# Side-chain changes in a nanobody modelled against the antitoxin RelB

Target, addiction module antitoxin RelB from the Parcubacteria group (possibly a single domain): MAQPQTGVEIKYHPLVFRVDIPKLDKAVRERIKISIEKKLAIAPLLYGIPLRNELRPLRKVRIGDYRILFLLEDMEVFIIAIGNRKEIYKLTKKRIQVYTIW

Starting binder, a 124-residue nanobody: EVQLVESGGGLVRAGGSLRLSCAASLRPVDLRFYIMGWFRQDPGKEREFVAAIQMLLGKTSYPDSVKGRFTISKDNARNAVYLQMNNLKPEDTAVYYCAVGNRYPTDPESYDYWGQGTQVTVSS

Predicted complex (target, then binder):
């Protein structure tokens, strides 16, 4: 890591705690917790991979078959969703409730 | 409950520019799952949709009447939105209202909270 980002604030979509985390087994929860503490809280720009298309400007972190999708703004990491790579993108689109422009 | 404060209105000659600001004063509500919009109204007429922005991802919407001339932008850290109005025309004269809502950006009934309005007057 070239330079840590001190002062990074982590916030969560309410459904992360109510829906996403309870689905995970204990070992996966611990790996995700460590990734948040060691990667996102320290250097979210370095570890966060930008998403494309309708999910811009969200970013992701890869943890095995799992993903953390988040928004980075003004030294704040806003975690939108955590889940399996096979379902996470559809889940996230639904969760952000993007309305059609006329 | 959200309190909205508009500013930046005034008198300008046709072809000029104005920048409107709207700051939301929020108690424990995160605006990122809402849309913020601007509407305008002439006396005796219905409110007209002007611009909207989705606060999470920054997606925007404009009617044809202002597209290319008006730009909405956001600052999530300050719970604020801005409306840059360029190449103003006399028909842009109206009271401009900031609003917070969800679901449908063009429908005033989708907006739950409204500002007091700021007057924009464009002279010939």
């Amino acid at each position: 890591m070239a330079q840590p980002q001190t002062g990074v604030e982590i916030k969560y979509h309410p459904l992360v705690f109510r829906v996403d985390i309870p689905k995970l087994d204990k070992a996966v929860r611990e790996r995700i917790k460590i990734s948040i503490e060691k990667k996102l809280a320290i250097a979210p720009l370095l570890y966060g991979i930008p998403l494309r298309n309708e999910l811009r400007p969200l970013r992701k972190v890869r943890i095995g078959d799992y993903r953390i999708l988040f928004l980075l703004e003004d030294m704040e990491v806003f975690i939108i969703a955590i889940g399996n790579r096979k379902e996470i993108y559809k889940l996230t689109k639904k969760r952000i409730q993007v309305y059609t422009i006329w | 409950e959200v309190q909205l404060v508009e500013s930046g209105g005034g008198l300008v000659r046709a072809g000029g520019s104005l920048r409107l600001s709207c700051a939301a004063s929020l108690r424990p509500v995160d605006l990122r799952f809402y849309i913020m919009g601007w509407f305008r109204q002439d006396p005796g007429k219905e409110r007209e949709f002007v611009a909207a922005i989705q606060m999470l991802l920054g997606k925007t919407s404009y009617p044809d009447s202002v597209k290319g001339r008006f730009t909405i932008s956001k600052d999530n850290a300050r719970n604020a939105v801005y409306l840059q109005m360029n190449n103003l025309k006399p028909e842009d004269t109206a009271v401009y209202y900031c609003a917070v809502g969800n679901r449908y950006p063009t429908d005033p009934e989708s907006y739950d909270y409204w500002g007091q309005g700021t007057q924009v007057t464009v002279s010939s």

The target site comprised strand residues including Lys11, Leu71, Glu73, Glu76 and Phe78, helical residues including Pro14, Arg18 and Ile96, and loops including the C-terminal tail, Gln97 to Trp102. Numbering is sequential along each chain and follows no antibody scheme.

All structures and outcomes here are model predictions, and none was tested experimentally. Each variant was built on the running best and compared with it, beginning with the starting design, which could not be confidently placed on the target.

## D30M, F33N and L57I

For D30M and F33N in CDR1 with L57I in CDR2, predicted binding to the target was lower. Neither design had a reliable pose, so no contacts could explain the difference. The starting design was kept.

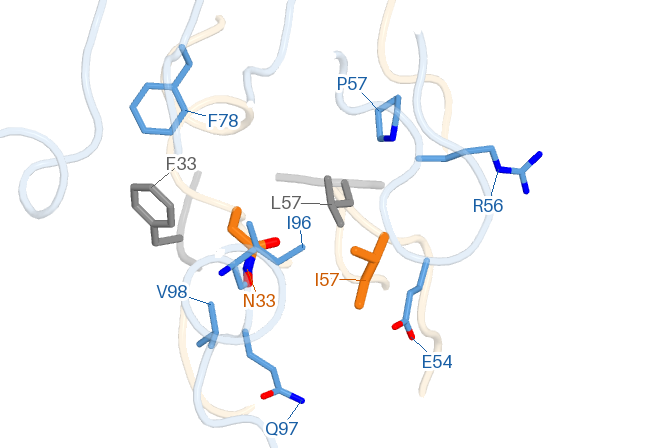
L57I and F33N near target Pro57, Phe78 and Ile96, with old side chains gray, new ones orange and target residues blue. Each close-up shows one of several predicted models, with close polar atoms joined by dashes; a bond that most other predictions lack is treated as absent in the text.

## F33V

The computed effect of F33V in CDR1 was an increase in binding. The nanobody now took up a defined pose, with its Val33 resting against target His13. A compact, nonpolar side chain may have fitted where the phenylalanine ring was too bulky. This variant became the running best.

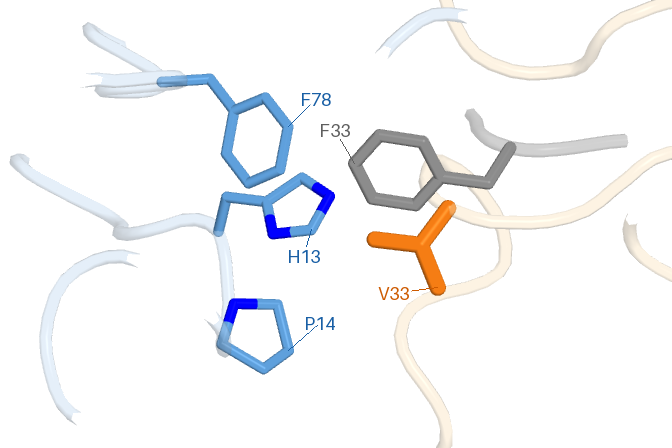
F33V with target His13, Pro14 and Phe78.

## R32F

With R32F in CDR1, the nanobody was expected to be a much looser partner. Its Arg32 had formed a salt bridge with target Glu76 and lain against target Phe78, whereas the variant had no dependable pose. Phenylalanine offers a packing surface but no charge, suggesting that the ion pair mattered. The change was dropped.

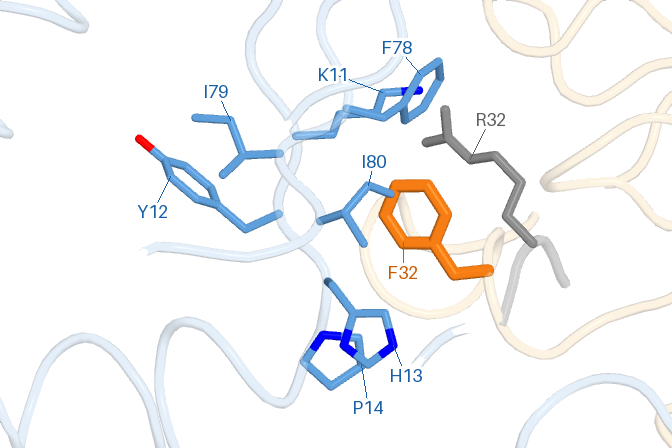
R32F with target Lys11, His13 and Phe78.

## R32E, A52Y, I53V and P105E

For R32E (CDR1), A52Y and I53V (CDR2) and P105E (CDR3), predicted binding was much lower, and the pose was lost. Binder Ala52 and Ile53 had only grazed target Trp102, while binder Pro105 had packed against it and target Thr100. Reversing the charge that paired with target Glu76 was a plausible cause, although none of these changes was isolated. All were discarded.

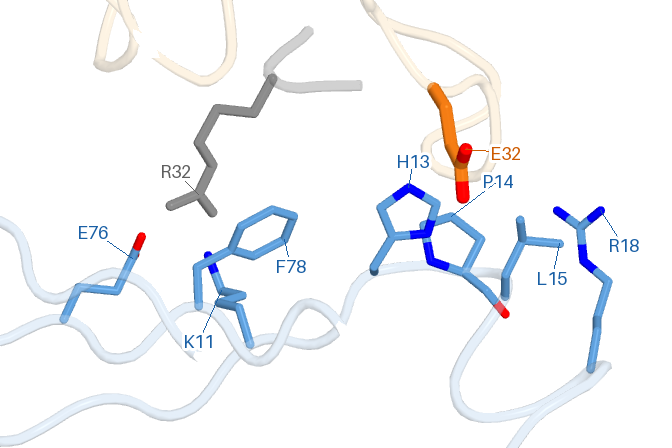
R32E laid onto the earlier design's pose, with target Lys11, Glu76 and Phe78.

## V33F, Q54I, R103K and Y104N

Computed binding decreased sharply with V33F (CDR1), Q54I (CDR2), and R103K and Y104N (CDR3). No reliable pose remained. The variant restored the starting phenylalanine and removed binder Gln54, which had hydrogen-bonded to the backbone of target Ile96. Either could account for the loss, whereas the two CDR3 residues had made little or no contact. The running best stood.

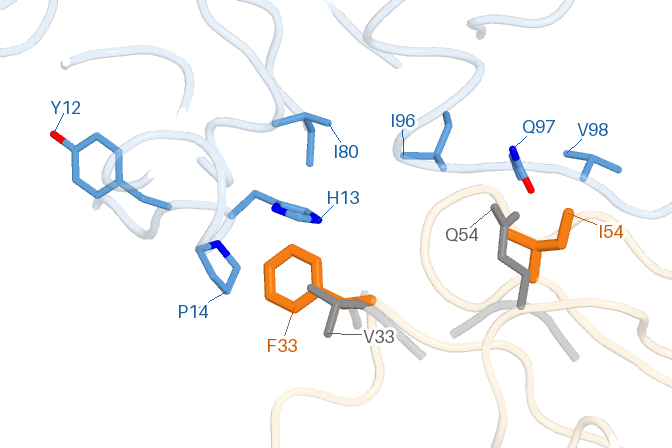
V33F and Q54I with target His13, Pro14 and Ile96.

## T106Y

T106Y in CDR3 was expected to leave the nanobody an essentially unchanged partner. Binder Thr106 had made no persistent contact, and the tyrosine merely brushed target Ile101, apparently too little to matter in this pose. The change was not kept.

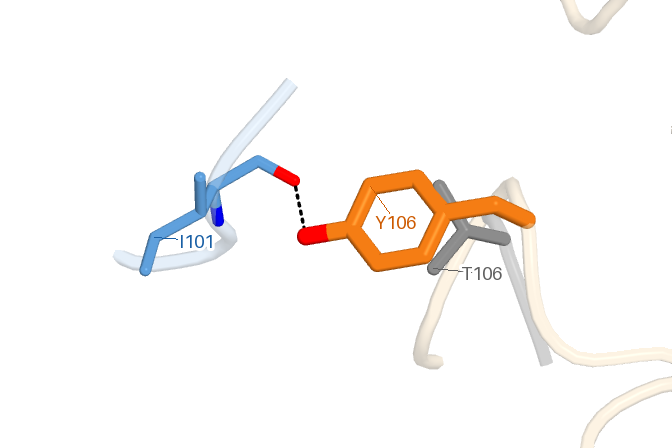
T106Y with target Ile101.

## V29E, D30E and Q54L

For V29E and D30E in CDR1 with Q54L in CDR2, predicted binding was lower, and placement became uncertain. Binder Val29 and Asp30 had contributed little contact, but Gln54 had bonded to the backbone of target Ile96 and packed against target Trp102. A leucine side chain cannot form that hydrogen bond, making Q54L a reasonable but unproven suspect. The variant was set aside.

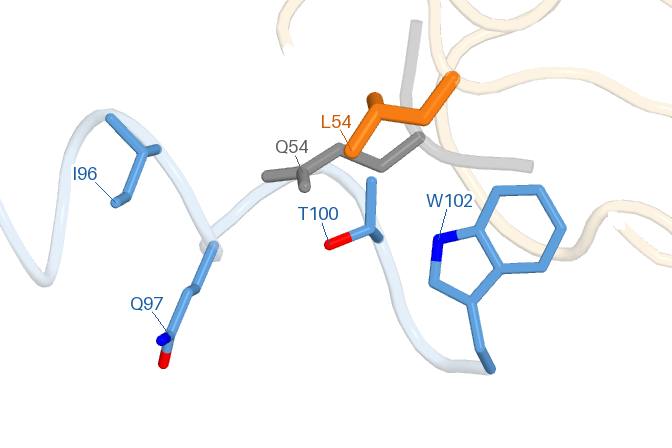
Q54L with target Ile96 and Trp102.

## L57H, S61G and R103H

Modelled binding showed a large decrease for L57H and S61G in CDR2 with R103H in CDR3. Binder Leu57 had lightly touched target Arg56, Pro57, Leu58 and Ile96, Ser61 had rested on target Trp102, and Arg103 had grazed target Thr100. The pose dissolved, perhaps because histidine was too polar for that mostly hydrophobic patch or glycine gave up packing. None was retained.

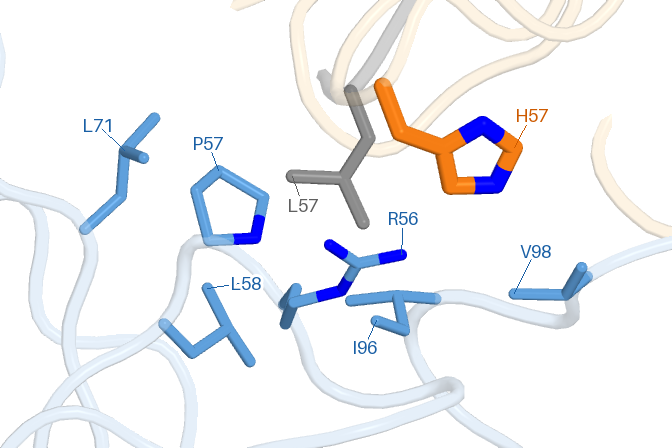
L57H with target Pro57, Leu58 and Ile96.

## D30E, R103K and P105F

With D30E in CDR1 and R103K and P105F in CDR3, the nanobody was expected to be a much tighter partner. The pose shifted, and binder Lys103 and Phe105 both formed backbone-to-backbone hydrogen bonds with target Tyr99. Lys103 also packed against that tyrosine and bonded to the backbone of target Gln97. Phe105 covered target Val98 and Thr100, where proline had met Thr100 and Trp102. Binder Glu30 settled against target Phe78, and binder Gln54 and Lys59 moved from target Trp102 to Val98.

Proline lacks an amide hydrogen, so replacing it may have helped CDR3 pair with the tail like a strand. Credit could not be divided among the three changes, which together became the running best.

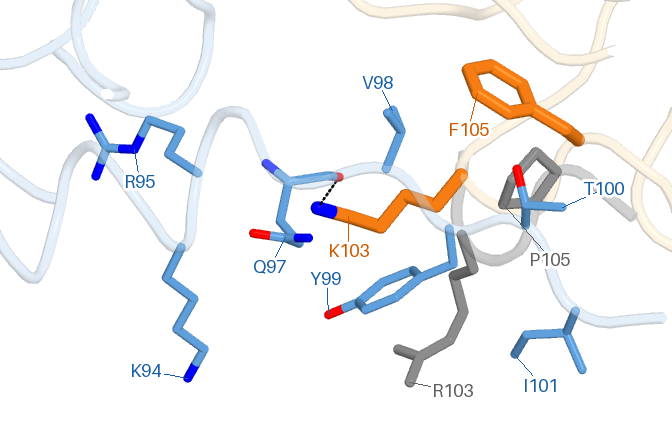
R103K and P105F with target Gln97, Val98, Tyr99 and Thr100.

## R32G

For R32G in CDR1, predicted binding was much lower. Despite lying near the like-charged target Lys11, binder Arg32 had paired with target Glu76 and packed on target Phe78. Glycine could do neither, and the pose was lost, again suggesting that arginine served as an anchor. Arg32 stayed.

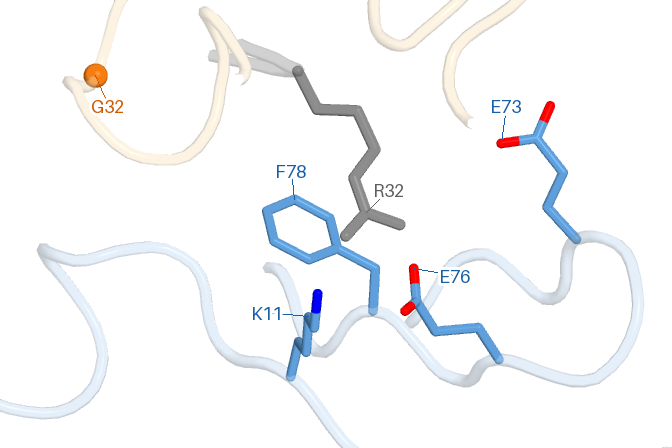
R32G laid onto the earlier design's pose, with target Lys11, Glu76 and Phe78.

## V29E, Y34R, K59R and T106Y

Computed binding increased with V29E and Y34R (CDR1), K59R (CDR2) and T106Y (CDR3). Binder Glu29 packed against target Lys11 and Phe78, where valine had made no lasting contact, while binder Glu30 left Phe78. Binder Arg59 exchanged packing on target Val98 for a hydrogen bond to the backbone of target Ile96. Binder position 34 stayed out of steady contact.

Binder Tyr106 kept threonine's bond to the backbone of target Ile101 and extended its packing from target Trp102 to Thr100 and Ile101. The shifted pose may have given the ring a surface it previously lacked, though its share of the gain was unknown. All four changes were carried forward.

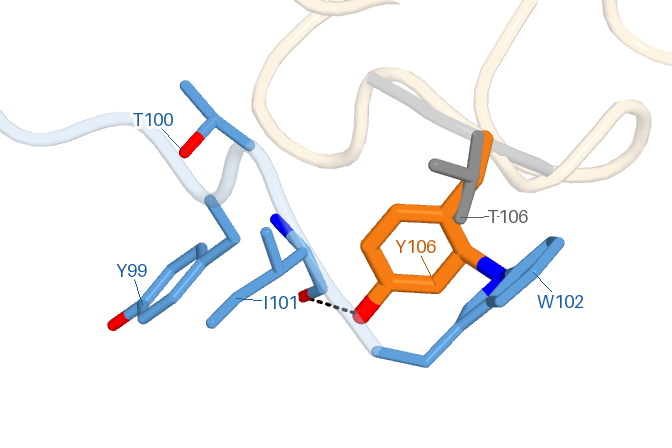
T106Y with target Thr100, Ile101 and Trp102.

## L57W, K103V and F105H

L57W in CDR2 with K103V and F105H in CDR3 was expected to make a far looser partner. The variant could not be placed reliably. Tryptophan may have crowded target Leu71 and Ile96, against which leucine had packed. Valine could not replace lysine's bonds to the backbone of target Lys94 and Gln97, and histidine offered target Val98 a more polar ring. The running best was unchanged.

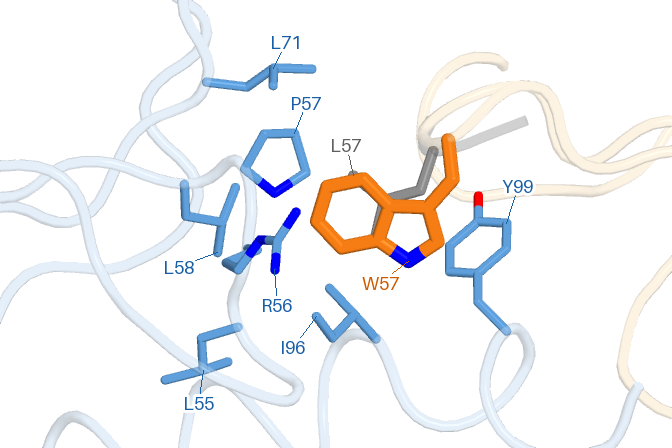
L57W with target Pro57, Leu71 and Ile96.

## P28Y

For P28Y in CDR1, predicted binding was higher. Proline had only skimmed target Lys11, whereas tyrosine packed against Lys11 and Glu76 and hydrogen-bonded to the latter. Binder Glu29 also gained a salt bridge with target Lys11, although binder Arg59 lost its backbone bond. A long ring with a polar tip appeared to suit this charged strand surface. The variant became the running best.

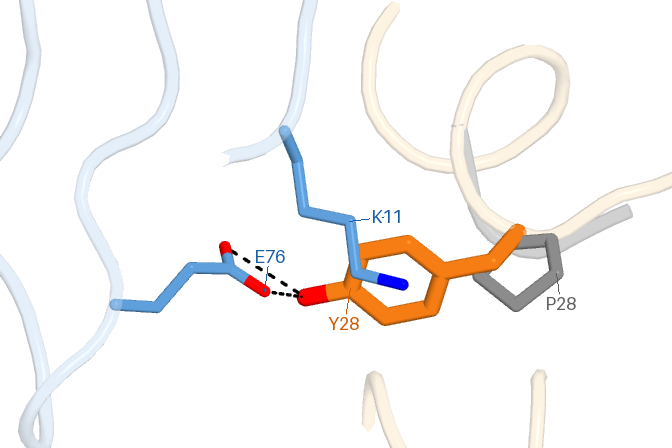
P28Y with target Lys11 and Glu76.

## R59Y

The modelled effect of R59Y in CDR2 was a large decrease in binding, with loss of the pose. Binder Arg59 had made only glancing contact with target Glu54, Arg56, Ile96 and Val98, so the contacts did not explain the size of the effect. Arginine was kept.

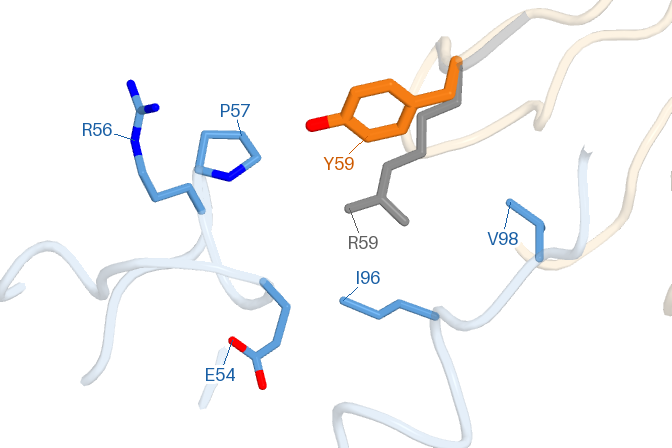
R59Y laid onto the earlier design's pose, with target Glu54, Arg56 and Val98.

## E30D, R32Y and F105L

With E30D and R32Y in CDR1 and F105L in CDR3, a much looser partner was predicted. The shorter Asp30 lost glutamate's salt bridge with target Arg18 and its packing on target Pro14. Binder Tyr32 still met target Phe78, but a hydrogen bond to target Glu73 replaced salt bridges with both Glu73 and Glu76. Binder Leu105 preserved phenylalanine's contacts, so the lost ion pairs seemed the likelier cause. The variant was dropped.

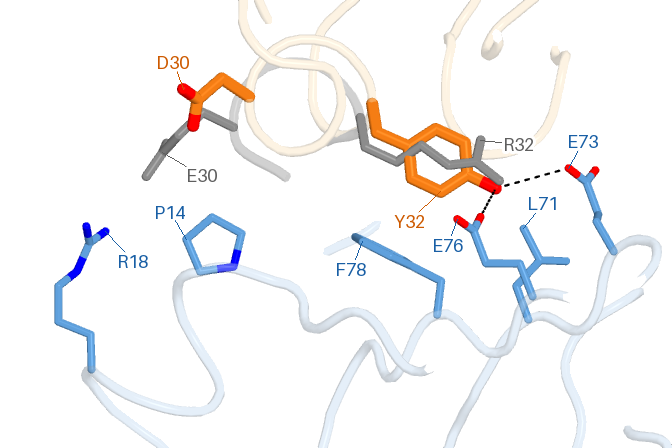
R32Y and E30D with target Arg18, Glu73 and Glu76.

## Y28I, Y104I, F105L and Y106W

For Y28I in CDR1 with Y104I, F105L and Y106W in CDR3, predicted binding was much lower. Binder Ile28 lost tyrosine's hold on target Lys11 and Glu76, and the neighboring Glu29 salt bridge disappeared. Binder Ile104 still packed on target Tyr99, but Leu105 and Trp106 both lost contact with target Thr100. Both loops thus gave up contacts that may have mattered, and nothing was carried forward.

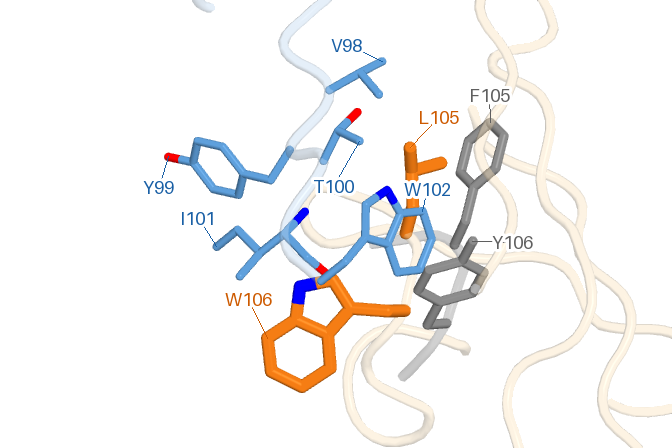
Y106W and F105L with target Val98, Thr100 and Trp102.

## Y28F, Q54H, Y104F and Y106L

Computed binding fell steeply with Y28F (CDR1), Q54H (CDR2), and Y104F and Y106L (CDR3). No convincing pose survived. The variant removed binder Tyr28's hydroxyl near target Glu76, the Gln54 amide bonded to target Ile96, and the Tyr106 ring along the tail. Individually modest losses may have accumulated, and the running best stood.

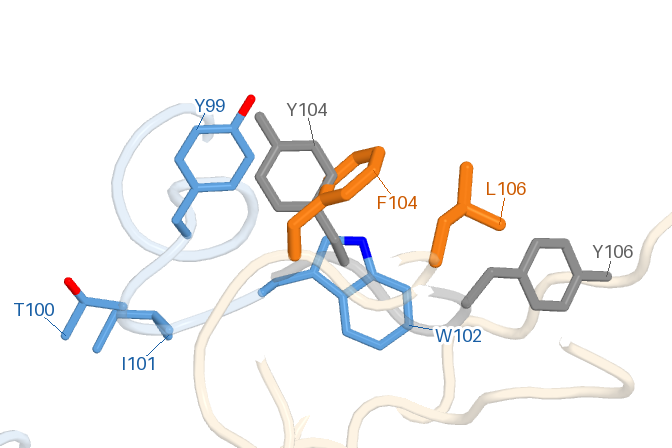
Y106L and Y104F with target Tyr99, Ile101 and Trp102.

## F105H

F105H in CDR3 was expected, on its own, to make the nanobody a far looser partner. Histidine packed on target Trp102 instead of Val98 and Thr100, and the residue's backbone bond with target Tyr99 vanished. Binder Glu30 also lost its salt bridge with target Arg18. A hydrophobic side chain here probably held the tail in register, consistent with leucine having kept that backbone bond. Phe105 was retained.

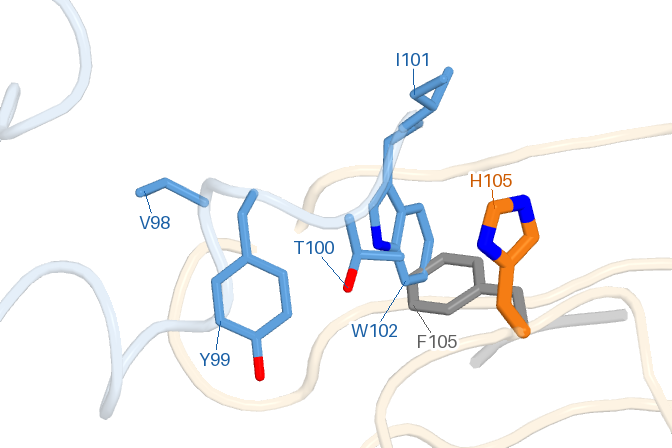
F105H with target Val98, Tyr99, Thr100 and Trp102.

## D107L

For D107L in CDR3, predicted binding held about steady. Aspartate had only just reached target Trp102 and leucine made no stable contact, suggesting a position at the edge of the interface. The change was not adopted.

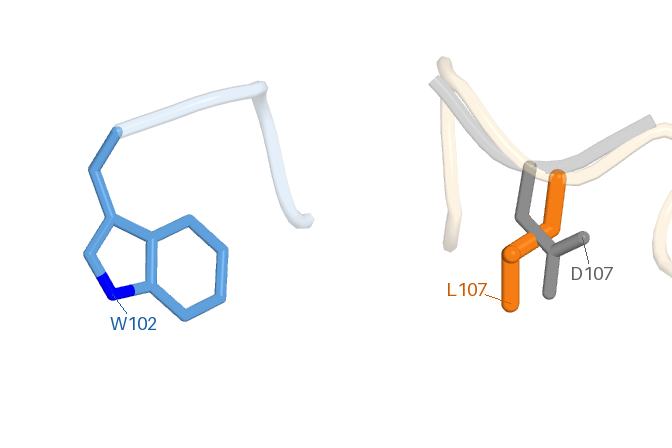
D107L with target Trp102.

## The overall best design

The best design was the P28Y variant: EVQLVESGGGLVRAGGSLRLSCAASLRYEELRVRIMGWFRQDPGKEREFVAAIQMLLGRTSYPDSVKGRFTISKDNARNAVYLQMNNLKPEDTAVYYCAVGNKYFYDPESYDYWGQGTQVTVSS

It carried P28Y, V29E, D30E, F33V, Y34R, K59R, R103K, P105F and T106Y. Its interface was modelled with confidence, and its predicted binding far exceeded that of the starting design.

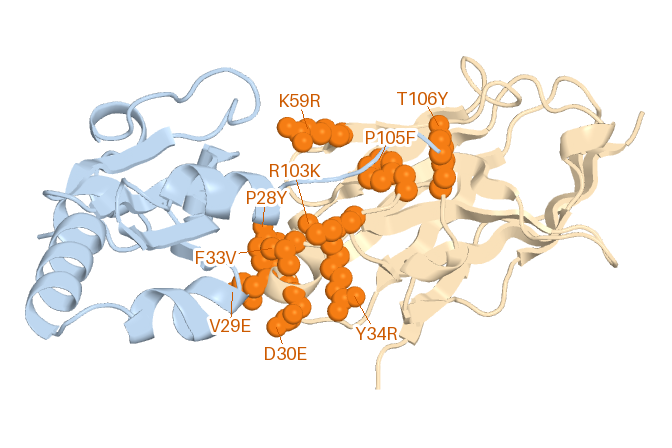
The whole final complex, with the target pale blue, the binder pale orange and side chains differing from the start as orange spheres.

## What the predictions favored for this target

In CDR1, the predictions favored complementary charges. Binder Arg32 paired with target Glu73 and Glu76, while Glu29 and Glu30 paired with target Lys11 and Arg18. Binder Tyr28 added packing and a hydrogen bond to target Glu76, and a small, nonpolar Val33 fitted against target His13, Pro14 and Phe78.

In CDR2, the favored design kept Gln54 bonded to the backbone of target Ile96, with Leu56 and Leu57 on the hydrophobic surface around target Leu71. In CDR3, Lys103 and a hydrophobic Phe105 paired with the backbone of target Tyr99, and Tyr106 covered target Thr100 to Trp102.

The clearest things to avoid were loss of binder Arg32, phenylalanine at 33, tyrosine at 59 and histidine at 105. Variants replacing binder Tyr28, Gln54 or Leu57 also fared worse in the predictions, but always alongside other changes, so those preferences remained less certain.